# Nanobody variants against an ABM domain-containing protein

The nanobody covers a mostly helical surface, bordered by a strand, on a bacterial ABM domain-containing protein. This surface mixes aromatic and small nonpolar residues with polar and charged ones.

Target sequence: MTSRVYVLAQFKPKAGKEAELFNVLKSLEPDSYREEGCIQYMLTRQIDHPSATRNDYPIVFNEIWQDAESWAAHGRRKQIQHFFNSQVKDPAGLVEDAIVTAYSDEGYDYDAPCFDV

Starting nanobody sequence: QLQLVESGGGLVQAGGSLRLSCTASGFSFIMGWFRQGPGKEREFVASISFNGRSTYYADSVKGRFTISRDNAKNTLYLQMNSLKSEDTAVYYCAAALFGYEGSPGGFDYWGKGTRVTVSS

Co-folded model of the target and the binder:
Amino acid sequence: MTSRVYVLAQFKPKAGKEAELFNVLKSLEPDSYREEGCIQYMLTRQIDHPSATRNDYPIVFNEIWQDAESWAAHGRRKQIQHFFNSQVKDPAGLVEDAIVTAYSDEGYDYDAPCFDV
Amino acid sequence: QLQLVESGGGLVQAGGSLRLSCTASGFSFIMGWFRQGPGKEREFVASISFNGRSTYYADSVKGRFTISRDNAKNTLYLQMNSLKSEDTAVYYCAAALFGYEGSPGGFDYWGKGTRVTVSS
């Protein structure tokens, strides 16, 4: 049984670097979107909303992977490794901090009827 | 290529303690320790997330071993207390950018290992 993996990759840019970081992260979308097992790979920005808490991580990749192995394979891609080494690890990089969280759908059956009207 | 170099192995008497270190040359969100005893397959020992808040341990080491990491030094540690003869193995450092615990398949990069021998 394979559960989908829902990932929030949250980025805090260095001061004054938000727009530049957004563009660098956006460049990762095309090839990541085509990866085997990629269901969603969507870059978003935090908005002001009266029902939402603001935080210091305004740029988020919203990712859905078919399984844990597909997400791991994404991490083996040189483009992805280069991004983390050059932008997160390197003191000259654009990222102040990154938080990656993952959630399971616990094998939800997306082909099963979930509404009966 | 991420490179991993272990150190700190040696000979220790049962009931003793030992601390393993592993230095990494690149970024990874998950790091862990595996071990391989004579004639056995490589088994999961422990893993730790980047921020250090998510740790996982094999049942056989829970309460005796503590995994930690120092991201400023890019170094992983394993504090091994109350050592038993069955802990004798070659210990391997492992890492992945996006991996999972419990299995070698969840890790992409491996060190050459450091030998731990626990004598009775």
């Amino acid at each position: 049984m394979t559960s989908r993996v829902y990932v929030l990759a949250q980025f805090k840019p260095k001061a004054g670097k938000e727009a530049e970081l957004f563009n660098v992260l956006k460049s990762l979308e095309p090839d990541s979107y085509r990866e085997e097992g990629c269901i969603q790979y969507m870059l978003t920005r935090q908005i002001d909303h009266p029902s939402a808490t603001r935080n210091d991580y305004p740029i988020v990749f919203n990712e859905i992977w078919q399984d844990a192995e597909s997400w791991a394979a994404h991490g083996r891609r040189k483009q992805i490794q280069h991004f983390f080494n050059s932008q997160v690890k390197d003191p000259a990089g654009l990222v102040e901090d990154a938080i990656v969280t993952a959630y399971s759908d616990e094998g939800y059956d997306y082909d099963a009827p979930c509404f009966d009207v | 290529q991420l490179q991993l170099v272990e150190s700190g192995g040696g000979l220790v008497q049962a009931g003793g303690s030992l601390r393993l270190s592993c230095t990494a040359s690149g970024f990874s969100f998950i790091m862990g320790w595996f071990r391989q005893g004579p004639g056995k397959e490589r088994e999961f020992v422990a893993s730790i997330s980047f921020n250090g808040r998510s740790t996982y341990y094999a049942d056989s080491v829970k309460g005796r071993f503590t995994i930690s990491r120092d991201n400023a030094k890019n170094t992983l540690y394993l504090q091994m207390n109350s050592l038993k003869s069955e802990d004798t193995a070659v210990y391997y450092c492992a890492a992945a950018l996006f991996g999972y615990e419990g299995s070698p398949g969840g890790f992409d990069y491996w060190g050459k290992g450091t030998r731990v021998t626990v004598s009775s």

Every structure and binding outcome here is computed, with nothing measured. Numbering runs sequentially along each chain and follows no antibody scheme.

The starting binder meets the target through Phe27 and Phe29 in its first binding loop (CDR1), Asn74 in the framework, and Leu97, Phe98, Tyr100, Asp108 and Tyr109 in CDR3. Each variant is compared with the parent sequence, meaning the best design so far. All replacements are in the binder.

## L97F

What happens when Leu97 in CDR3 becomes phenylalanine?

Result: L97F is predicted to be damaging. Leucine rests against target Gly75, Gln81 and Phe84, and phenylalanine keeps the same partners, so the contacts alone do not explain the loss. A larger, rigid ring may fit this helical surface less comfortably. The parent sequence is kept.

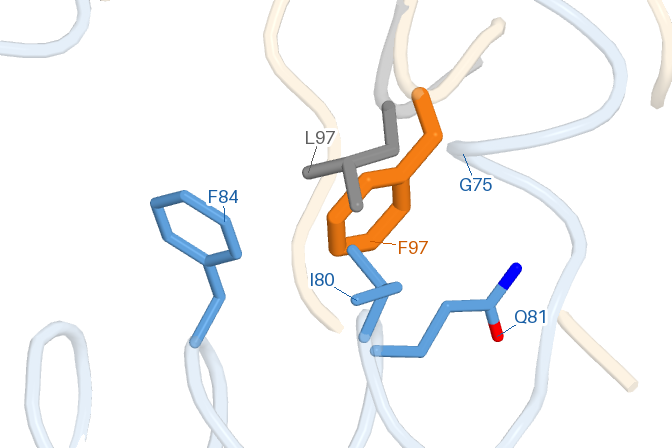
L97F with the old side chain in gray, the new one in orange, and target Gly75, Ile80, Gln81 and Phe84 in blue. These views use one predicted model apiece and draw its polar contacts as dashes; the description keeps to bonds found in a majority of the models.

## T55I

How does the design fare with isoleucine in place of Thr55, at the end of CDR2?

Result: The replacement is predicted to be tolerated, with essentially no change. Neither the polar threonine nor the nonpolar isoleucine makes lasting contact with the target. The parent sequence keeps Thr55.

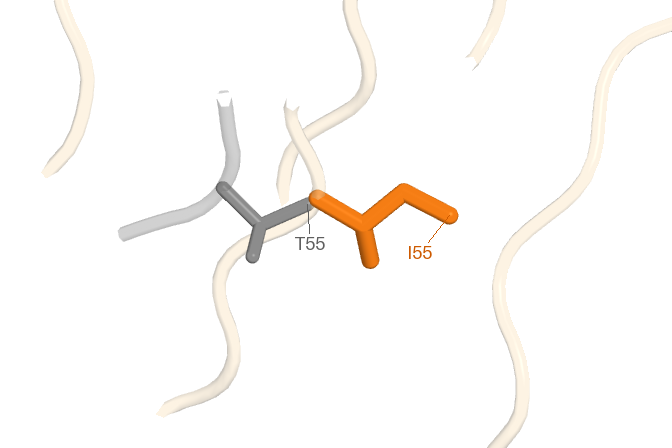
T55I, with no target residue near enough to draw.

## F27L

What follows when Phe27 in CDR1 becomes leucine?

Result: This is predicted to be severely damaging. Phe27 lies against target Phe84, Val88 and Lys89 and makes a backbone hydrogen bond to Asn85. With leucine, the binder cannot be placed reliably on the target. Nonpolar character alone seems insufficient here, and the broad ring probably matters. Phe27 stays.

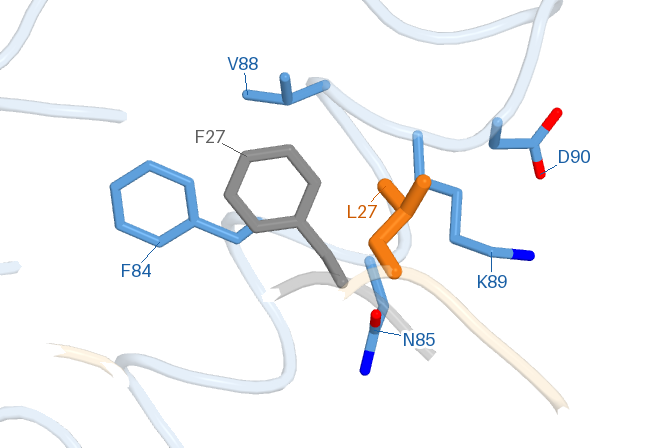
F27L laid onto the parent's pose, near target Phe84, Asn85, Val88 and Lys89.

## L97F/Y100F

What if Leu97 and Tyr100 in CDR3 both become phenylalanine?

Result: The pair is predicted to be strongly damaging and is dropped. Position 97 keeps its partners. Tyr100 touches target Ala68 and Glu69 and hydrogen bonds to the latter, whereas Phe100, lacking the hydroxyl, retains only Ala68. Binder Phe27 also loses contact with target Val88. Since L97F alone costs less, Y100F appears to add harm, perhaps through the missing hydrogen bond.

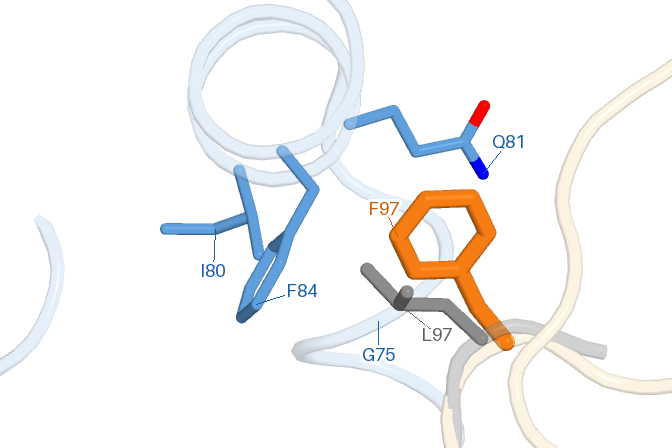
L97F beside target Gly75, Ile80, Gln81 and Phe84.

## F27Y/F98Y

How does the binder respond to tyrosine in place of both Phe27 and Phe98?

Result: The prediction is a highly damaging change. In the parent sequence, Phe27 covers target Phe84, Val88 and Lys89, while Phe98 nestles among Trp71, His74, Gly75 and Phe84. The variant has no dependable binding arrangement. An added hydroxyl may crowd a site or be buried without a partner, though either replacement could be responsible. Both phenylalanines remain.

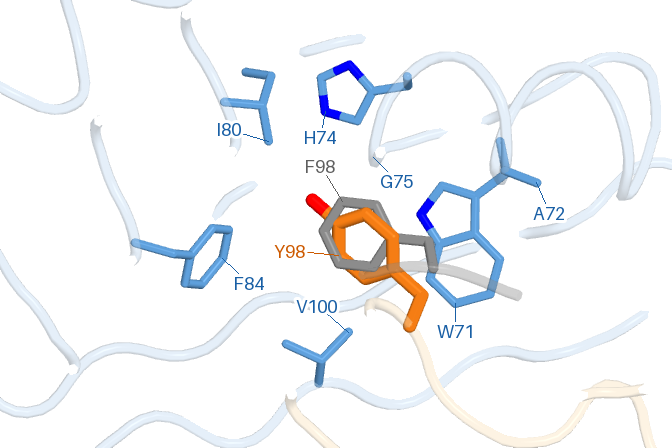
F98Y among target Trp71, His74, Gly75 and Phe84.

## L97N/Y109N

What does asparagine do in place of both Leu97 and Tyr109?

Result: Together they are predicted to be severely damaging, and neither is kept. Leu97 supplies nonpolar contact with target Gly75, Gln81 and Phe84, and Tyr109 hydrogen bonds to Gln81. The variant's position on the target is uncertain. Asparagine may be too polar for the first role, too short for the second, or both.

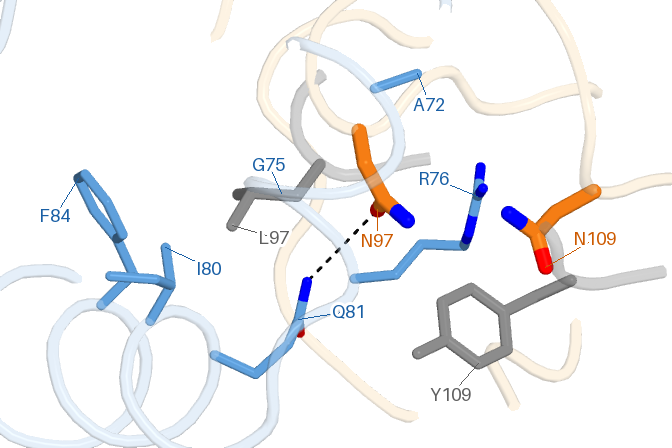
L97N/Y109N near target Gly75, Arg76, Gln81 and Phe84.

## F29H/D108G

What comes of changing Phe29 in CDR1 to histidine and Asp108 in CDR3 to glycine?

Result: This variant is predicted to be very damaging. Phe29 sits against target Phe84 and Val100, and Asp108 forms a salt bridge with target Arg76. After the replacements, no convincing complex emerges. Histidine brings polarity to a nonpolar patch and glycine removes the negative charge, so either could account for the loss. The parent sequence stands.

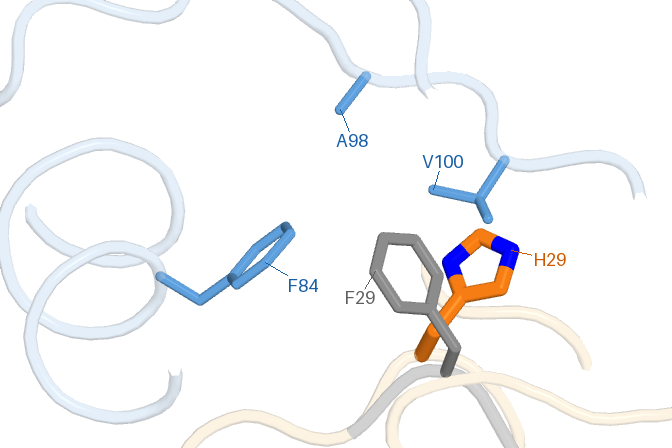
F29H beside target Phe84, Ala98 and Val100.

## F27V/F98V

What if valine replaces both Phe27 and Phe98?

Result: A strongly damaging effect is predicted, and the variant is set aside. Both original rings meet target Phe84 and the helical surface around it. With valines, the binder has no reliable placement. These short, branched side chains probably cannot span the same surface, although their separate effects are unresolved.

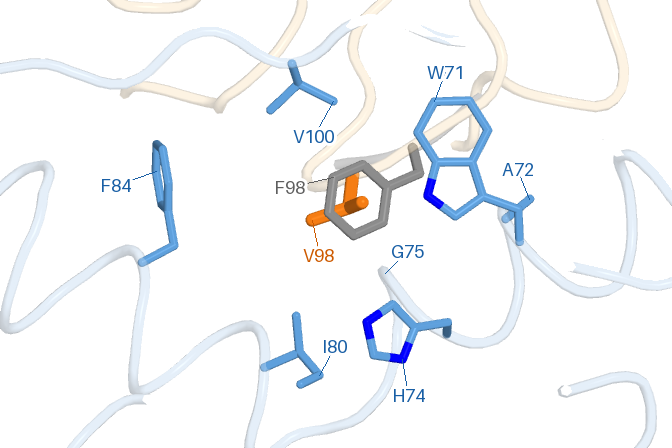
F98V near target Trp71, His74, Gly75 and Phe84.

## F50Y/S103T

How does the design fare when Phe50 in CDR2 becomes tyrosine and Ser103 in CDR3 becomes threonine?

Result: The pair is predicted to be advantageous. Neither position holds a consistent target contact before or after, so contacts do not explain the gain. The added hydroxyl at 50 or methyl at 103 might influence loop shape, but neither can be credited alone. Both enter the parent sequence.

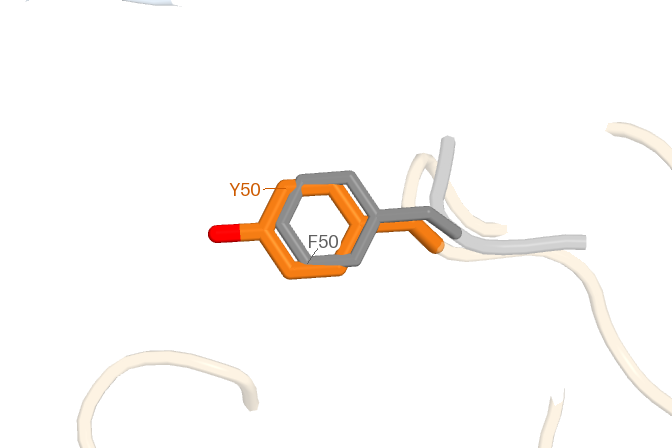
F50Y, with no target residue close enough to show.

## F27E/F98L

What happens with glutamate in place of Phe27 and leucine in place of Phe98?

Result: These replacements are predicted to be severely damaging. The rings that meet target Phe84 are gone, and the binder's placement becomes uncertain. Glutamate could in principle pair with target Lys89, but it would also bring charge beside nonpolar Phe84 and Val88. Leucine may cover the patch at target Trp71 less fully. Neither is adopted.

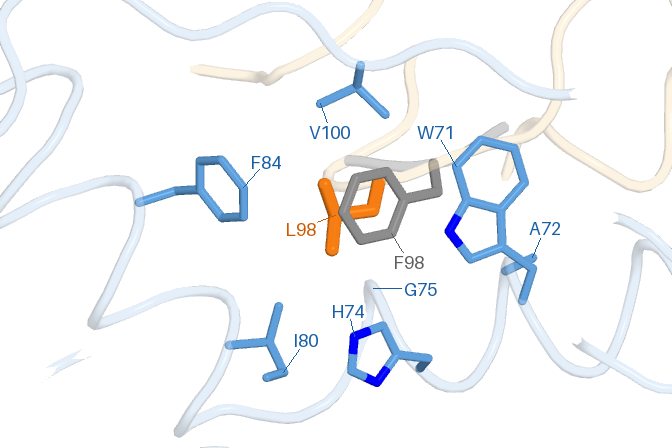
F98L among target Trp71, His74, Gly75 and Phe84.

## L97F/G102L

What is the effect of changing Leu97 to phenylalanine and Gly102 to leucine, both in CDR3?

Result: The combination is predicted to be highly damaging. Either side chain at 97 touches target Gly75, Ile80, Gln81 and Phe84, and neither residue at 102 makes lasting contact. The binder shifts, however, bringing its Tyr50 against target Val88. L97F is a plausible contributor given its effect alone, while the share of G102L is unclear. The parent sequence is unchanged.

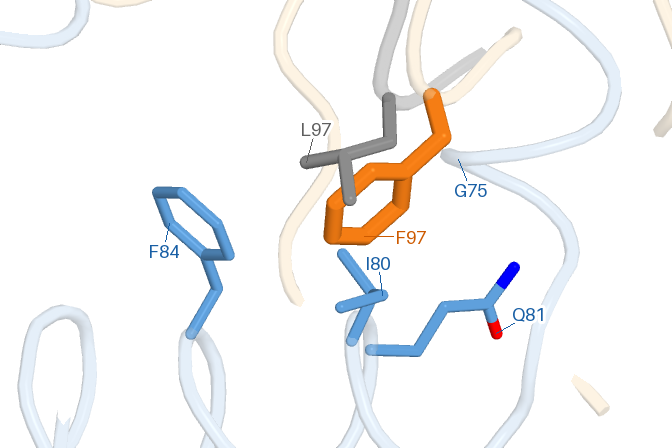
L97F with target Gly75, Ile80, Gln81 and Phe84.

## F27I/Y100M

What follows when Phe27 becomes isoleucine and Tyr100 becomes methionine?

Result: This pair is predicted to be damaging and is not kept. Ile27 retains target Phe84, Val88 and the backbone hydrogen bond to Asn85. It also leans against Asn85, but loses Lys89. Tyr100 only grazes target Glu69 in this parent sequence, and Met100 has no regular partner. Losing either aromatic ring could explain the decline.

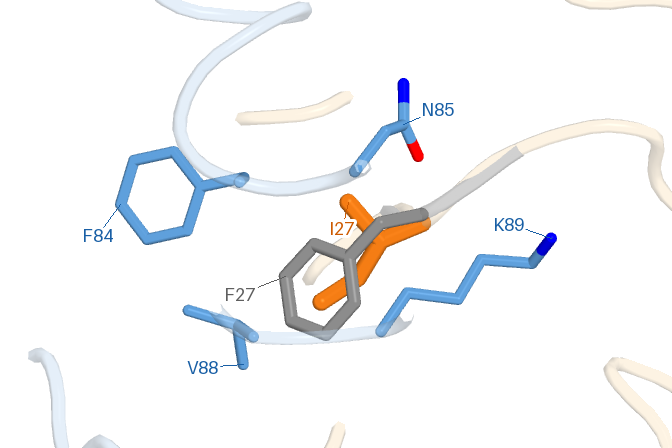
F27I beside target Phe84, Asn85, Val88 and Lys89.

## S49N

What does asparagine do in place of Ser49 in CDR2?

Result: S49N is predicted to be advantageous and joins the parent sequence. Neither residue engages the target consistently, so the gain belongs to this replacement but has no direct contact to explain it. The amide might support the loop through hydrogen bonds within the binder.

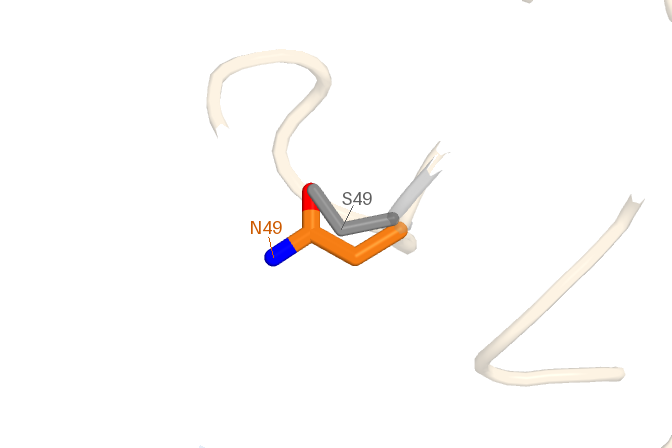
S49N, with no target residue within drawing range.

## F27E/F98K

How does the binder respond when Phe27 becomes glutamate and Phe98 becomes lysine?

Result: The change is predicted to be strongly damaging. Charged side chains replace the ring beside target Val88 and the ring beside Trp71, both of which also touch Phe84. No trustworthy binding arrangement remains. Burying charge on these largely nonpolar patches is probably costly, as is losing the rings. Both phenylalanines stay.

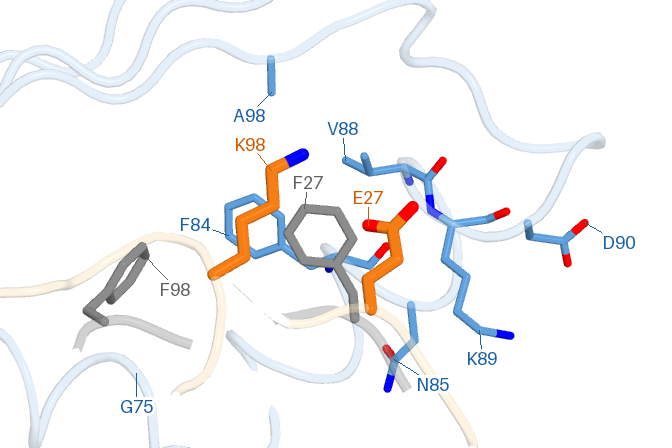
F27E/F98K laid onto the parent's pose, near target Gly75, Phe84, Val88 and Lys89.

## G105E

What if Gly105 in CDR3 becomes glutamate?

Result: G105E is predicted to be tolerated, leaving the design about level. Neither residue has a steady partner on the target, which may be why added size and charge matter little here. The parent sequence keeps glycine.

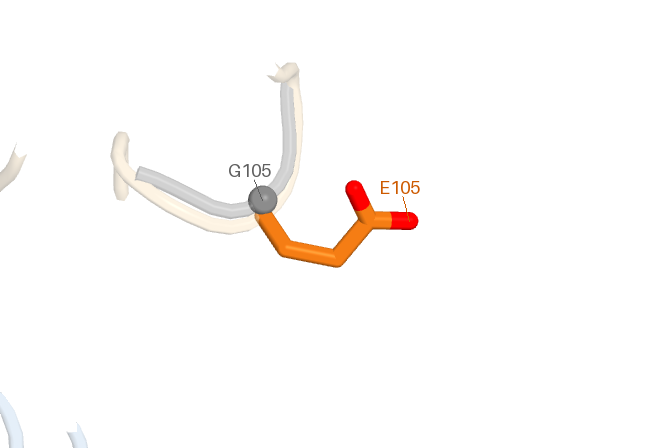
G105E, with no target residue near enough to appear.

## F27L/Y50I

What comes of replacing Phe27 with leucine and Tyr50 with isoleucine?

Result: A severely damaging effect is predicted, and the variant is dropped. The binder shifts, and Leu27 keeps only target Lys89, losing Phe84, Val88 and the backbone hydrogen bond to Asn85. Tyr50 brushes target Val88, Asp97 and Ala98, whereas Ile50 makes no lasting contact. The result agrees with F27L alone, although Y50I may contribute.

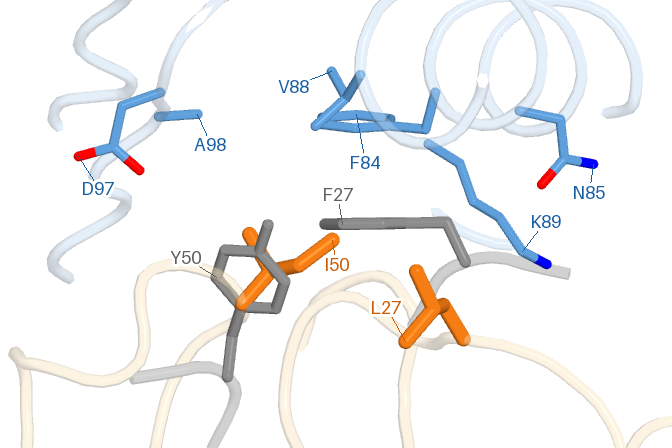
F27L/Y50I near target Phe84, Asn85, Val88, Lys89, Asp97 and Ala98.

## T55I/G102L

How does the design fare when Thr55 becomes isoleucine and Gly102 becomes leucine?

Result: Together they are predicted to be advantageous, and both are carried forward. Neither position contacts the target steadily, but binder Tyr100 gains contact with target Ala68. Replacing a flexible glycine may help settle CDR3. Still, T55I alone is neutral in an earlier parent sequence and G102L is never tested alone, so the credit cannot be divided.

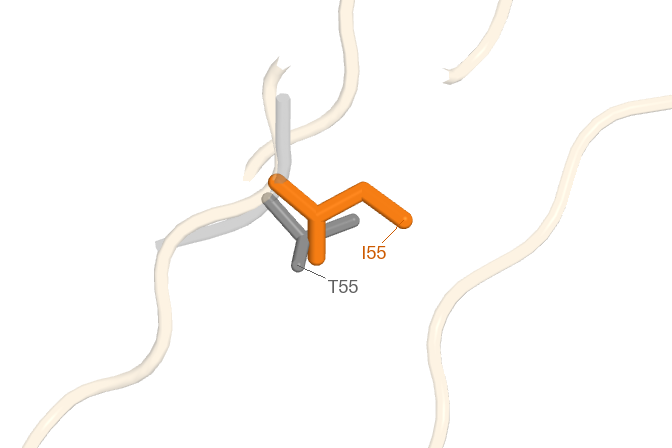
T55I, with no target residue close enough to draw.

## The resulting design: S49N/F50Y/T55I/G102L/S103T

The best design overall has this sequence: QLQLVESGGGLVQAGGSLRLSCTASGFSFIMGWFRQGPGKEREFVASINYNGRSIYYADSVKGRFTISRDNAKNTLYLQMNSLKSEDTAVYYCAAALFGYELTPGGFDYWGKGTRVTVSS

Its replacements are together predicted to be strongly advantageous over the start, and its interface is modelled with confidence.

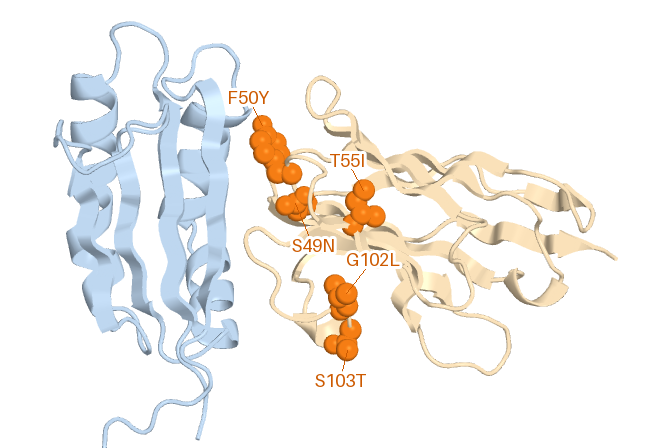
The whole final complex, with the target in pale blue, the binder in pale orange and side chains that differ from the start as orange spheres.

## What this target wants from a binder

The predictions favor a nonpolar cluster around target Phe84, built from binder Phe27, Phe29, Leu97 and Phe98. Single replacements support phenylalanine over leucine at 27 and leucine over phenylalanine at 97, so shape appears to matter along with hydrophobicity. Phenylalanine is also favored at 29, facing target Ala98 and Val100, and at 98, facing Trp71, His74 and Gly75, though that evidence comes from paired replacements.

Around this cluster, the favored design keeps an acidic Asp108 paired with target Arg76 and a Tyr109 that hydrogen bonds to target Gln81. Binder Tyr100 lies against target Ala68, Glu69 and Ala72, and binder Asn74 touches target Lys89.

The predictions argue against making the rings at 27 and 98 smaller, more polar or charged, against a ring at 97, and, less directly, against removing the surrounding polar contacts. They favor preserving this interface while varying CDR2 and CDR3 positions that make little direct contact, which is where all the predicted gains arise.